# Mutating a minibinder against Bacillus dihydrolipoamide acyltransferase

The target was dihydrolipoamide acyltransferase from Bacillus.

Target sequence: MNFQIDSLGKYEYVVQEKDLASNWENDVEVLATPVLLWLAEVACMEAIKNQIEENYMSLGLGHYEMKHLAPSLHNEKVTINSKLIKADKNKLLFEVEAFDESNKILSGFHERAVVKKEKFSKKLDEKREAVKING

Starting binder sequence: SSDAETRVYIILYRILGDSDQAQEAYDFFKAYVENGDEEAREKLLEILSKKTGKPEKYVELMERILAEN

Predicted complex (target, then binder):
Amino acid sequence: MNFQIDSLGKYEYVVQEKDLASNWENDVEVLATPVLLWLAEVACMEAIKNQIEENYMSLGLGHYEMKHLAPSLHNEKVTINSKLIKADKNKLLFEVEAFDESNKILSGFHERAVVKKEKFSKKLDEKREAVKING
Amino acid sequence: SSDAETRVYIILYRILGDSDQAQEAYDFFKAYVENGDEEAREKLLEILSKKTGKPEKYVELMERILAEN
């Protein structure tokens, strides 16, 4: 696969009650950071969805310099924008930013690995077997 | 690429604001640090000097990041 640098992803999401930090063990009624990070990953997957073959998938590896810059309320629309800025072997690096209706709320970078579904499934089966032996 | 190489690339991307320029600068940096290519180092400094008043400080920072990993 040959991933196109500067490919863009966009994801729009309306903050649900379940997404509030009060449902993530922090008693504050604003969009929880882990939910926003999940949305950032979805936006990055959108950037490459038409370039990834059916027998492959992308897996999140990590984040660099991700900052949650401002709080968002229940029922606000959040827009996450992603751009593929580097492809090196099977690793993809994305620039990410997000906005709610009032502010920029996220800035940072996200890394994903592209893998064959079959190879990853075999790796999971090996882990399942190891867990049975140790449990 | 290693975690240190990704962090170096992010520095270049933040300075240059463009994927093509960041990759060009990264390739010059790698030629410098892997092969001792002083001409590549000078080209890297020329690219960076268009965007920062402290191009040599960024090269030193990137060298330190690689050396720590």

All structures and binding outcomes here were predicted by computer, and none was measured.

## Arg14His and Ser19Phe

The predicted interaction between the target and the Arg14His, Ser19Phe mutant suffered greatly. The binder's His14 still lay against target Phe109, but made only a hydrogen bond to target Glu65, where arginine had formed a salt bridge. Binder Phe19 traded serine's hydrogen bond to target Asp6 for packing against target Ile5 and Lys86. Both mutations thus left an acidic side chain less well partnered, which may explain the loss. The starting binder remained the best design so far.

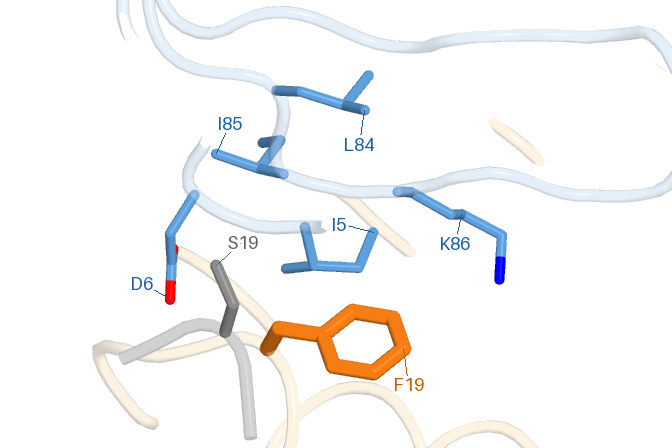
Ser19Phe is shown with the old side chain in gray, the new one in orange, and target Ile5, Asp6, Leu84, Ile85 and Lys86 in blue. Throughout, dashed lines are the polar contacts of just the one model drawn; the text goes by what most predictions agree on, which may be fewer bonds.

## Tyr13Asp, Arg14Glu and Gln23Ser

With Tyr13Asp, Arg14Glu and Gln23Ser, recognition of the target was predicted to deteriorate sharply. No reliable bound structure emerged, leaving only the old contacts as a guide. The binder's Tyr13 had rested against target Ile85, Glu95 and Phe109 while hydrogen bonding to Lys83 and Glu95. Aspartate lacks both its ring and its reach, and glutamate at binder position 14 would probably repel target Glu65.

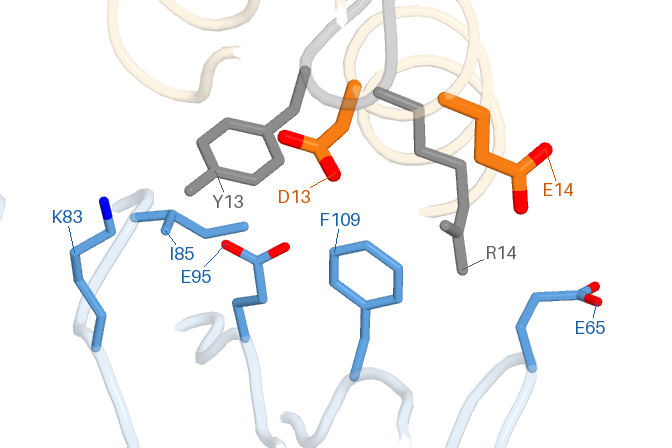
Tyr13Asp and Arg14Glu are shown with target Glu65, Lys83, Ile85, Glu95 and Phe109.

## Ile10Leu, Tyr13His and Gln23Ser

Once Ile10Leu, Tyr13His and Gln23Ser were introduced, the design became a far weaker binder in the prediction, and its placement was uncertain. Ile10, on the binder's first helix, had fitted among target Tyr64, Leu93 and Phe109. Leucine branches differently and histidine is shorter than tyrosine, so packing may have loosened at both sites.

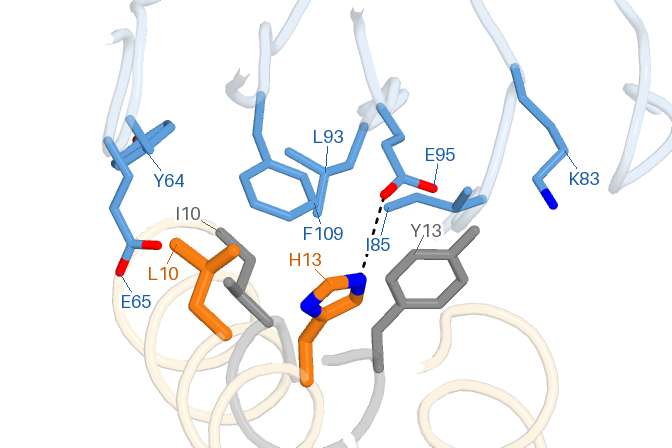
Ile10Leu and Tyr13His appear with target residues including Tyr64, Ile85, Leu93 and Phe109.

## Arg7Leu, Ser19Asn and Tyr26Phe

Compared with the best design so far, the binder carrying Arg7Leu, Ser19Asn and Tyr26Phe showed a large loss of predicted affinity. Its Leu7 still met target Tyr64, its Asn19 kept the hydrogen bond to target Asp6, and its Phe26 settled against target Lys86, none of which explained the drop. Elsewhere, binder Glu5 came near the like charge of target Asp88, a possible penalty.

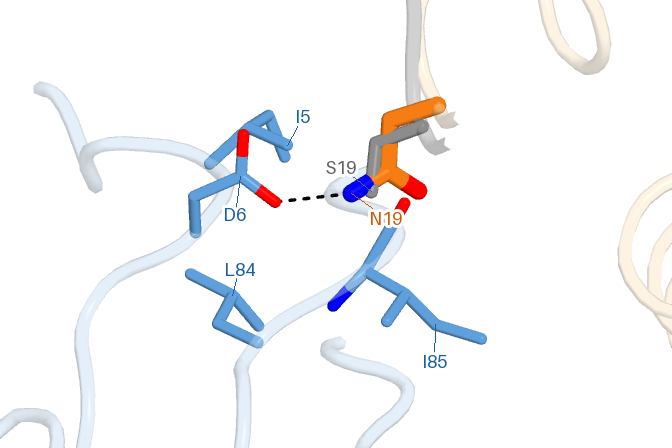
Ser19Asn is shown with target Ile5, Asp6, Leu84 and Ile85.

## Asp3Glu and Tyr9Leu

The modelled interaction with the Asp3Glu, Tyr9Leu mutant suffered badly, and no dependable complex was found. Binder Asp3 had hydrogen bonded to target Tyr64, while binder Tyr9 had spanned Ile85, Lys86 and Leu93 on the target's strands. Leucine probably covered that surface less well than a flat ring, although the longer acid may also have contributed.

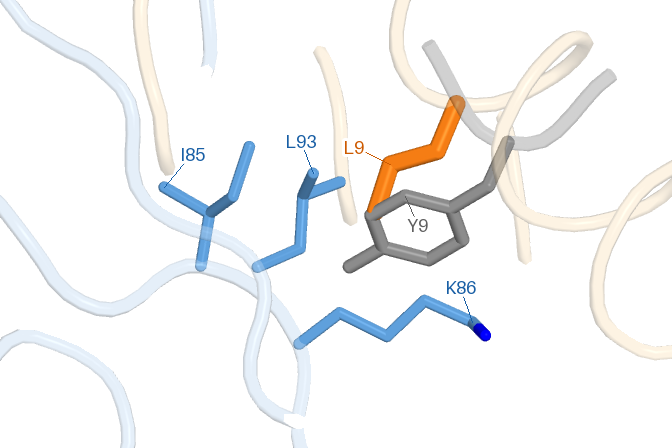
Tyr9Leu is shown with target Ile85, Lys86 and Leu93.

## Ser1Asp and Arg14Tyr

When Ser1Asp and Arg14Tyr were made, predicted recognition deteriorated steeply. Neither new residue kept a stable contact. Ser1, in the binder's N-terminal loop, had hydrogen bonded to target Asp88 and, through its backbone, to target Lys91; an aspartate there risked repelling Asp88. Tyrosine could not replace the charge of binder Arg14, and a new salt bridge from binder Arg7 to target Glu65 evidently did not compensate.

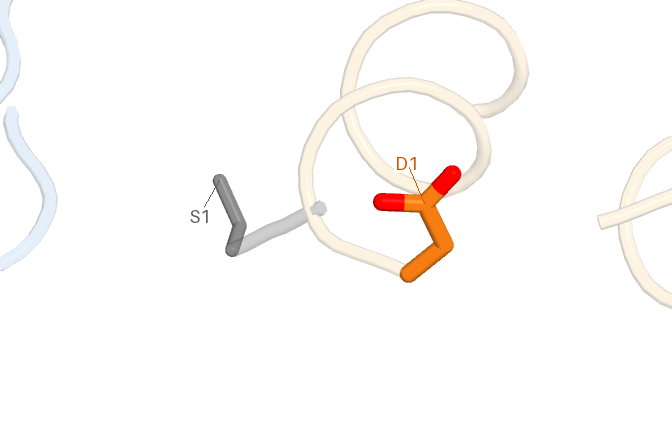
Ser1Asp is shown with the old binder laid onto the new pose and no target residue near enough to draw.

## Ser1His, Tyr9Lys and Ile10Lys

Once it carried Ser1His, Tyr9Lys and Ile10Lys, the design was expected to bind far more weakly, and it could not be placed with confidence. The binder's Tyr9 and Ile10 had together covered target Tyr64, Ile85, Leu93 and Phe109. Burying lysines on this largely nonpolar patch would strip water from their charges, probably at a high cost.

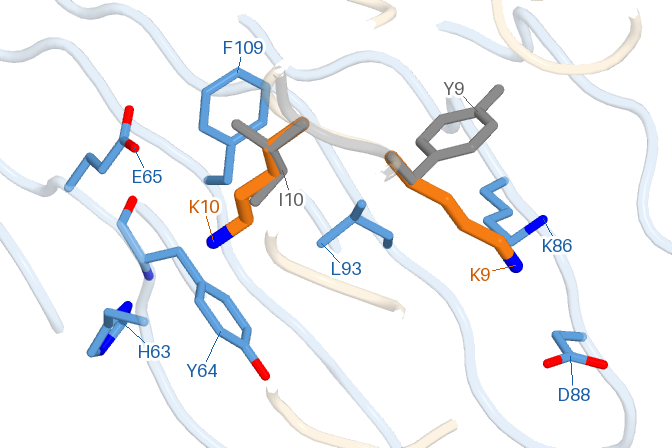
Tyr9Lys and Ile10Lys are laid onto the earlier design's pose, with target residues including Tyr64, Lys86, Leu93 and Phe109.

## Tyr9Phe, Pro55Ala and Leu66Val

Relative to the best design so far, the Tyr9Phe, Pro55Ala, Leu66Val mutant showed essentially no change in predicted affinity and was not kept. Binder Phe9 lost tyrosine's hydrogen bond to the backbone of target Ile85 but still covered Ile85, Lys86 and Leu93, suggesting that the ring mattered more than the hydroxyl. The other mutations lay in the binder's fourth helix and made no lasting target contact.

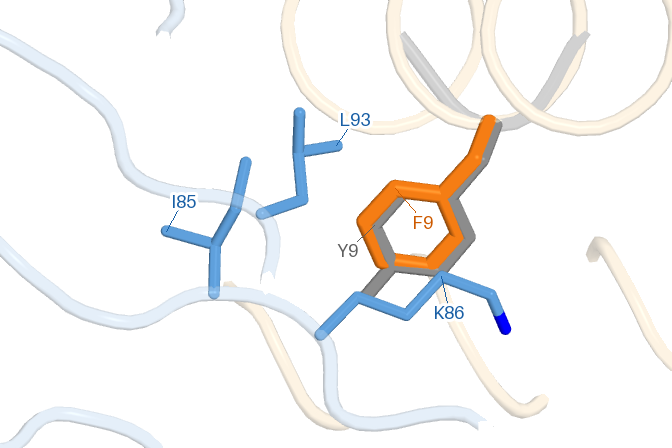
Tyr9Phe is shown with target Ile85, Lys86 and Leu93.

## Ser1Arg, Tyr13Arg and Ser19Asp

The computed interaction with the Ser1Arg, Tyr13Arg, Ser19Asp mutant suffered severely, leaving no trustworthy structure. Judging from the old contacts, each mutation could have brought like charges together: binder Arg1 with target Lys91, binder Arg13 with target Lys83, and binder Asp19 with target Asp6. The aromatic ring at binder position 13 was also gone.

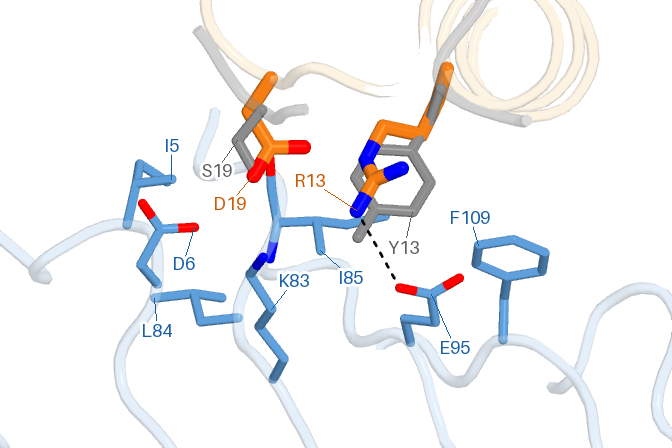
Tyr13Arg and Ser19Asp appear with target residues including Asp6, Lys83, Glu95 and Phe109.

## Asp3Val and Gln23Ser

With Asp3Val and Gln23Ser, recognition was predicted to continue about unaltered, and neither was carried forward. Binder Val3 only grazed target Tyr64, to which aspartate had hydrogen bonded, and the shorter Ser23 lost glutamine's bond to target Lys86. Those bonds may have been worth little, or been offset as binder Ser2 engaged target Lys91 and binder Tyr26 leaned on target Lys86.

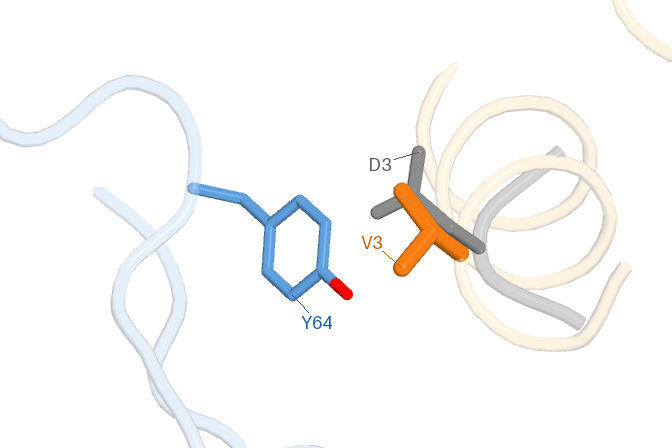
Asp3Val is shown with target Tyr64.

## Ser1Tyr and Thr6Trp

After Ser1Tyr and Thr6Trp were introduced, the design became a much weaker predicted binder. Its Thr6 had sat against target Tyr64 and Leu93; tryptophan also reached target Lys86, Asp88 and Glu111, hydrogen bonding to the last. Binder Tyr1 engaged target Lys86 and Asp88. These broader contacts did not explain the loss, though bulky rings may have screened the target's charges from water.

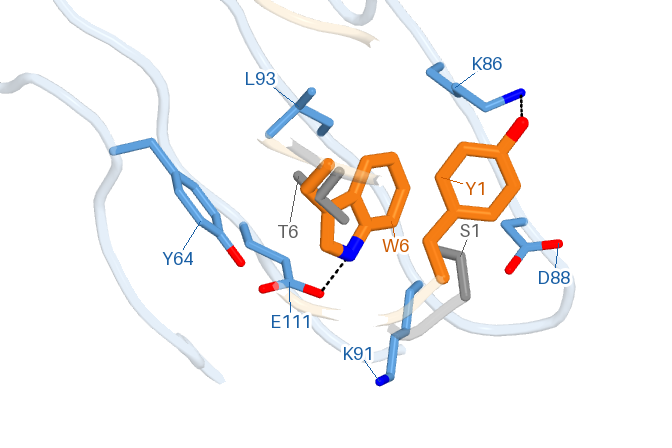
Ser1Tyr and Thr6Trp are shown with target Tyr64, Lys86, Asp88, Lys91, Leu93 and Glu111.

## Thr6Ile and Tyr9Leu

Against the best design so far, the binder carrying Thr6Ile and Tyr9Leu showed a loss of predicted affinity. Its Ile6 preserved the packing against target Tyr64 and Leu93, but its Leu9 touched only target Lys86, giving up Ile85 and Leu93. Binder Ile10 also parted from target Leu93, so poorer coverage of the nonpolar patch was a likely cause.

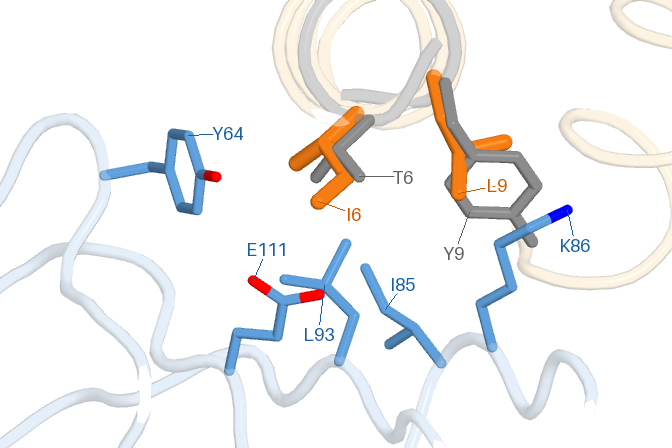
Thr6Ile and Tyr9Leu are shown with target Tyr64, Ile85, Lys86, Leu93 and Glu111.

## Thr6Leu, Tyr13Asn and Ser19Asn

The predicted interaction with the Thr6Leu, Tyr13Asn, Ser19Asn mutant suffered heavily, and its binding geometry was unresolved. Asparagine can form hydrogen bonds, but at binder position 13 it probably could not replace the ring over target Ile85 and Phe109. The effects of the other two mutations could not be separated from this.

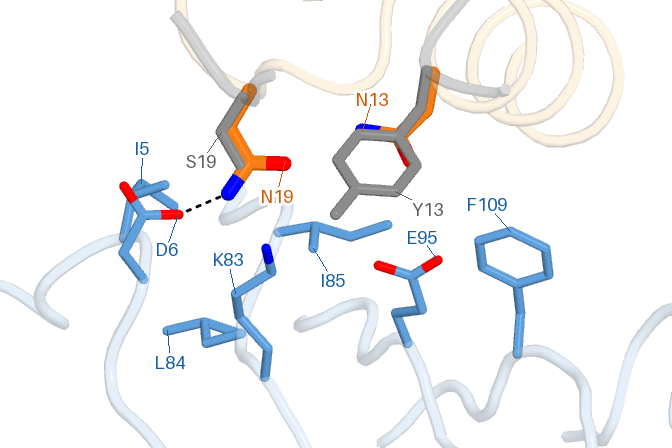
Tyr13Asn and Ser19Asn appear with target residues including Asp6, Ile85, Glu95 and Phe109.

## Tyr9His and Ser19Ala

When Tyr9His and Ser19Ala were made, modelled recognition deteriorated. Binder His9 hydrogen bonded to target Lys86 and lay against it, but no longer reached Ile85 or Leu93. On the binder's second helix, Ala19 touched target Ile85 but had no hydroxyl for target Asp6. Either the smaller, more polar ring or the missing hydroxyl could have been responsible.

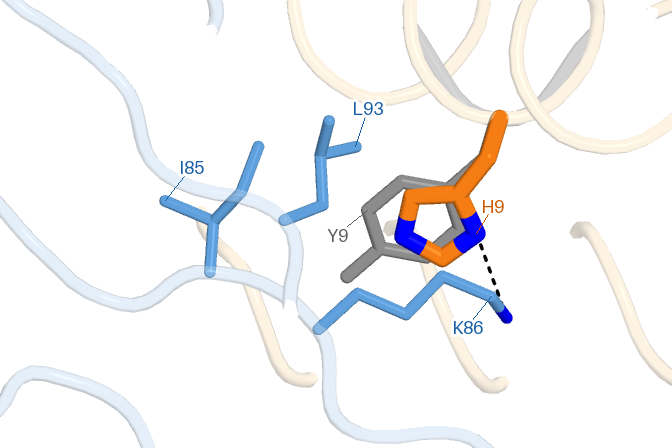
Tyr9His is shown with target Ile85, Lys86 and Leu93.

## Ser1Gly, Tyr13Thr and Arg14Asn

Once Ser1Gly, Tyr13Thr and Arg14Asn were introduced, the design was predicted to bind far more weakly, with no convincing arrangement on the target. The binder's Tyr13 and Arg14 had both covered target Phe109 while reaching charged partners. Short, neutral replacements were unlikely to do either job.

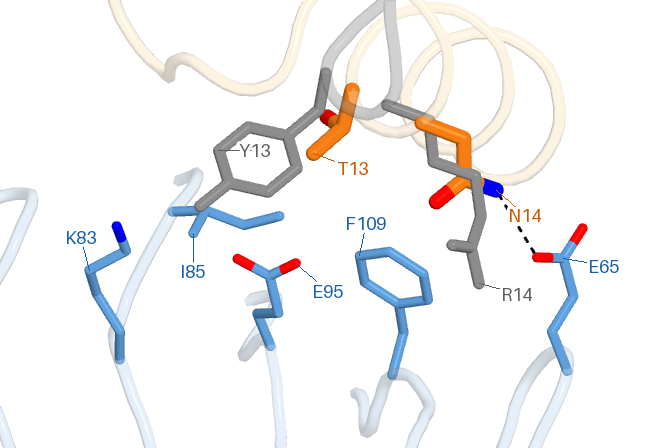
Tyr13Thr and Arg14Asn are shown with target Glu65, Lys83, Ile85, Glu95 and Phe109.

## Tyr9Phe and Leu12Ile

Compared with the best design so far, still the starting binder, the Tyr9Phe, Leu12Ile mutant showed a gain in predicted affinity, and both mutations were carried forward. Binder Phe9 kept the ring packing against target Ile85, Lys86 and Leu93, while binder position 12 had no persistent target contact before or after. Binder Ser19 gained contact with target Ile85, although binder Asp20 approached the like charge of target Asp6.

Tyr9Phe had earlier appeared in a neutral mutant, so it could not take the credit alone. That mutant had lost the hydrogen bonds of binder Ser1, whereas this one kept them. Binder Ile12 may also have adjusted how the helices sat.

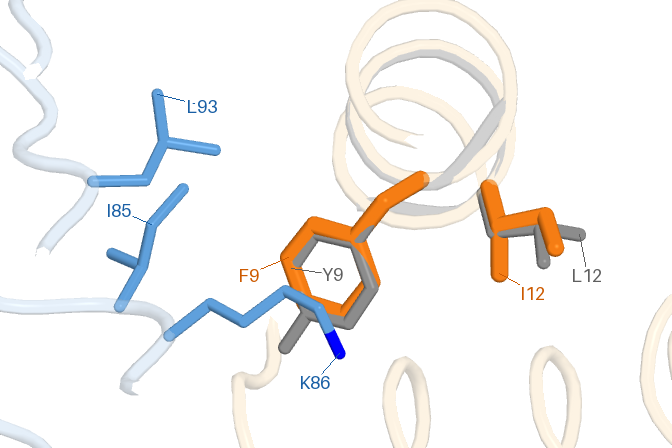
Tyr9Phe and Leu12Ile are shown with target Ile85, Lys86 and Leu93.

## Arg14Lys, Ala40Gly and Lys57Glu

The predicted interaction benefited from adding Arg14Lys, Ala40Gly and Lys57Glu, and this mutant became the best design so far. Like arginine, binder Lys14 offered a positive tip for the salt bridge with target Glu65 and a hydrocarbon stem suited to target Phe109. Gly40 and Glu57, in the binder's third and fourth helices, did not steadily touch the target. The contacts did not reveal which mutation brought the gain.

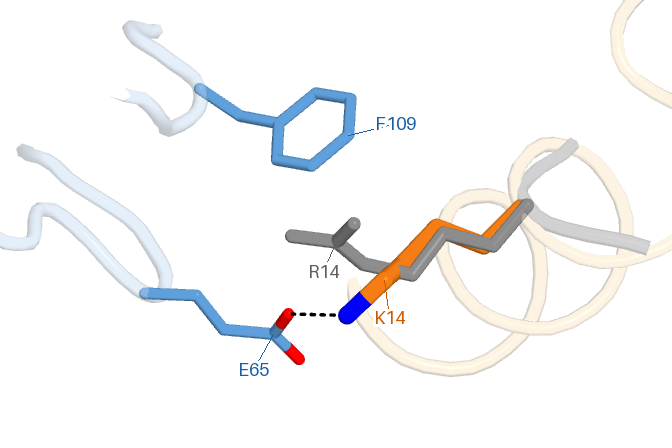
Arg14Lys is shown with target Glu65 and Phe109.

## Asp3Val and Tyr13Glu

With Asp3Val and Tyr13Glu, recognition was predicted to deteriorate drastically, and no reliable complex emerged. Asp3Val had been tolerated in another combination, making Tyr13Glu the likelier cause. It removed the ring and would have put a negative charge beside target Glu95.

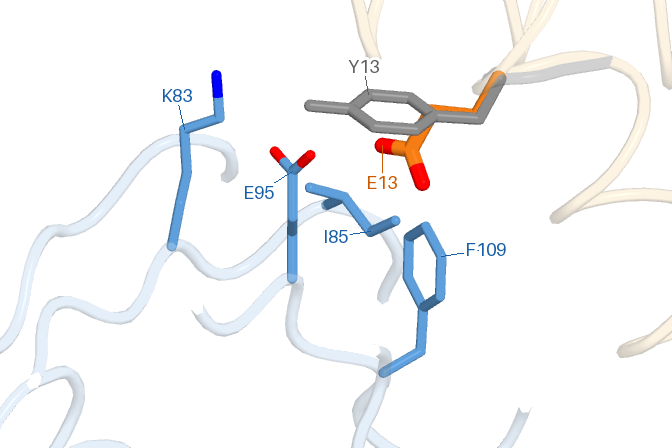
Tyr13Glu is laid onto the earlier design's pose, with target Lys83, Ile85, Glu95 and Phe109.

## Ser1Tyr and Phe9Met

Once Ser1Tyr and Phe9Met were introduced, the design became a far weaker binder in the model. Its Met9 still touched target Lys86 and Leu93 but lost Ile85. Its Tyr1 exchanged serine's hydrogen bonds for packing against target Lys91 and a bond to target Glu111. A flexible chain may have replaced the ring poorly, though Ser1Tyr had also featured in an earlier large loss.

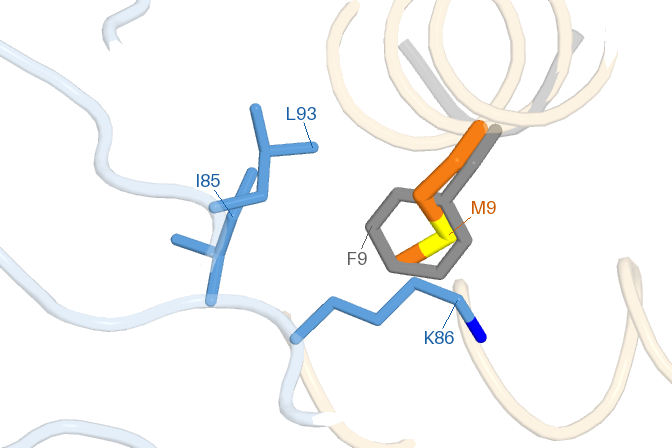
Phe9Met is shown with target Ile85, Lys86 and Leu93.

## What the target wanted from a binder

The best design overall carried Tyr9Phe, Leu12Ile, Arg14Lys, Ala40Gly and Lys57Glu. Its predicted binding was far better than that of the starting binder, and its interface was modelled with confidence.

Final binder sequence: SSDAETRVFIIIYKILGDSDQAQEAYDFFKAYVENGDEEGREKLLEILSKKTGKPEEYVELMERILAEN

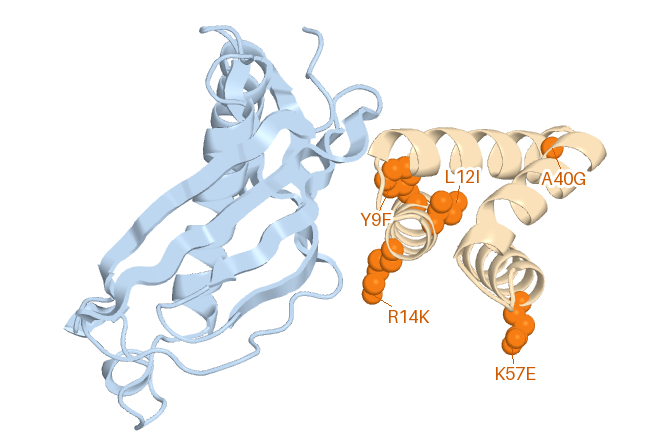
The whole final complex is shown with the target in pale blue, the binder in pale orange, and side chains that differ from the start as orange spheres.

The predictions favored a helix that laid binder positions 6, 9, 10 and 13 across the target's Tyr64, Ile85, Leu93 and Phe109. Binder position 9 did best with a six-membered aromatic ring and needed no hydroxyl. Position 13 appeared to need tyrosine, which combined packing with hydrogen bonds to target Lys83 and Glu95: every mutant that replaced it fared far worse, although none changed it alone. Binder position 14 suited a long, positive side chain, lysine or arginine, facing target Glu65. The binder's compact Thr6, which also hydrogen bonded to target Glu111 in the final complex, and its nonpolar Ile10 were never bettered.

At the edges, the predictions favored small, polar serines at binder positions 1 and 19, near target Asp88 and Asp6 respectively, while binder positions 3 and 23 tolerated valine and serine. They disfavored designs with charges on the nonpolar patch, acids facing the target's acids, or large aromatics at binder positions 1, 6 and 19, even where these added contacts. Because mutations always came in combination, each of these preferences remained an inference.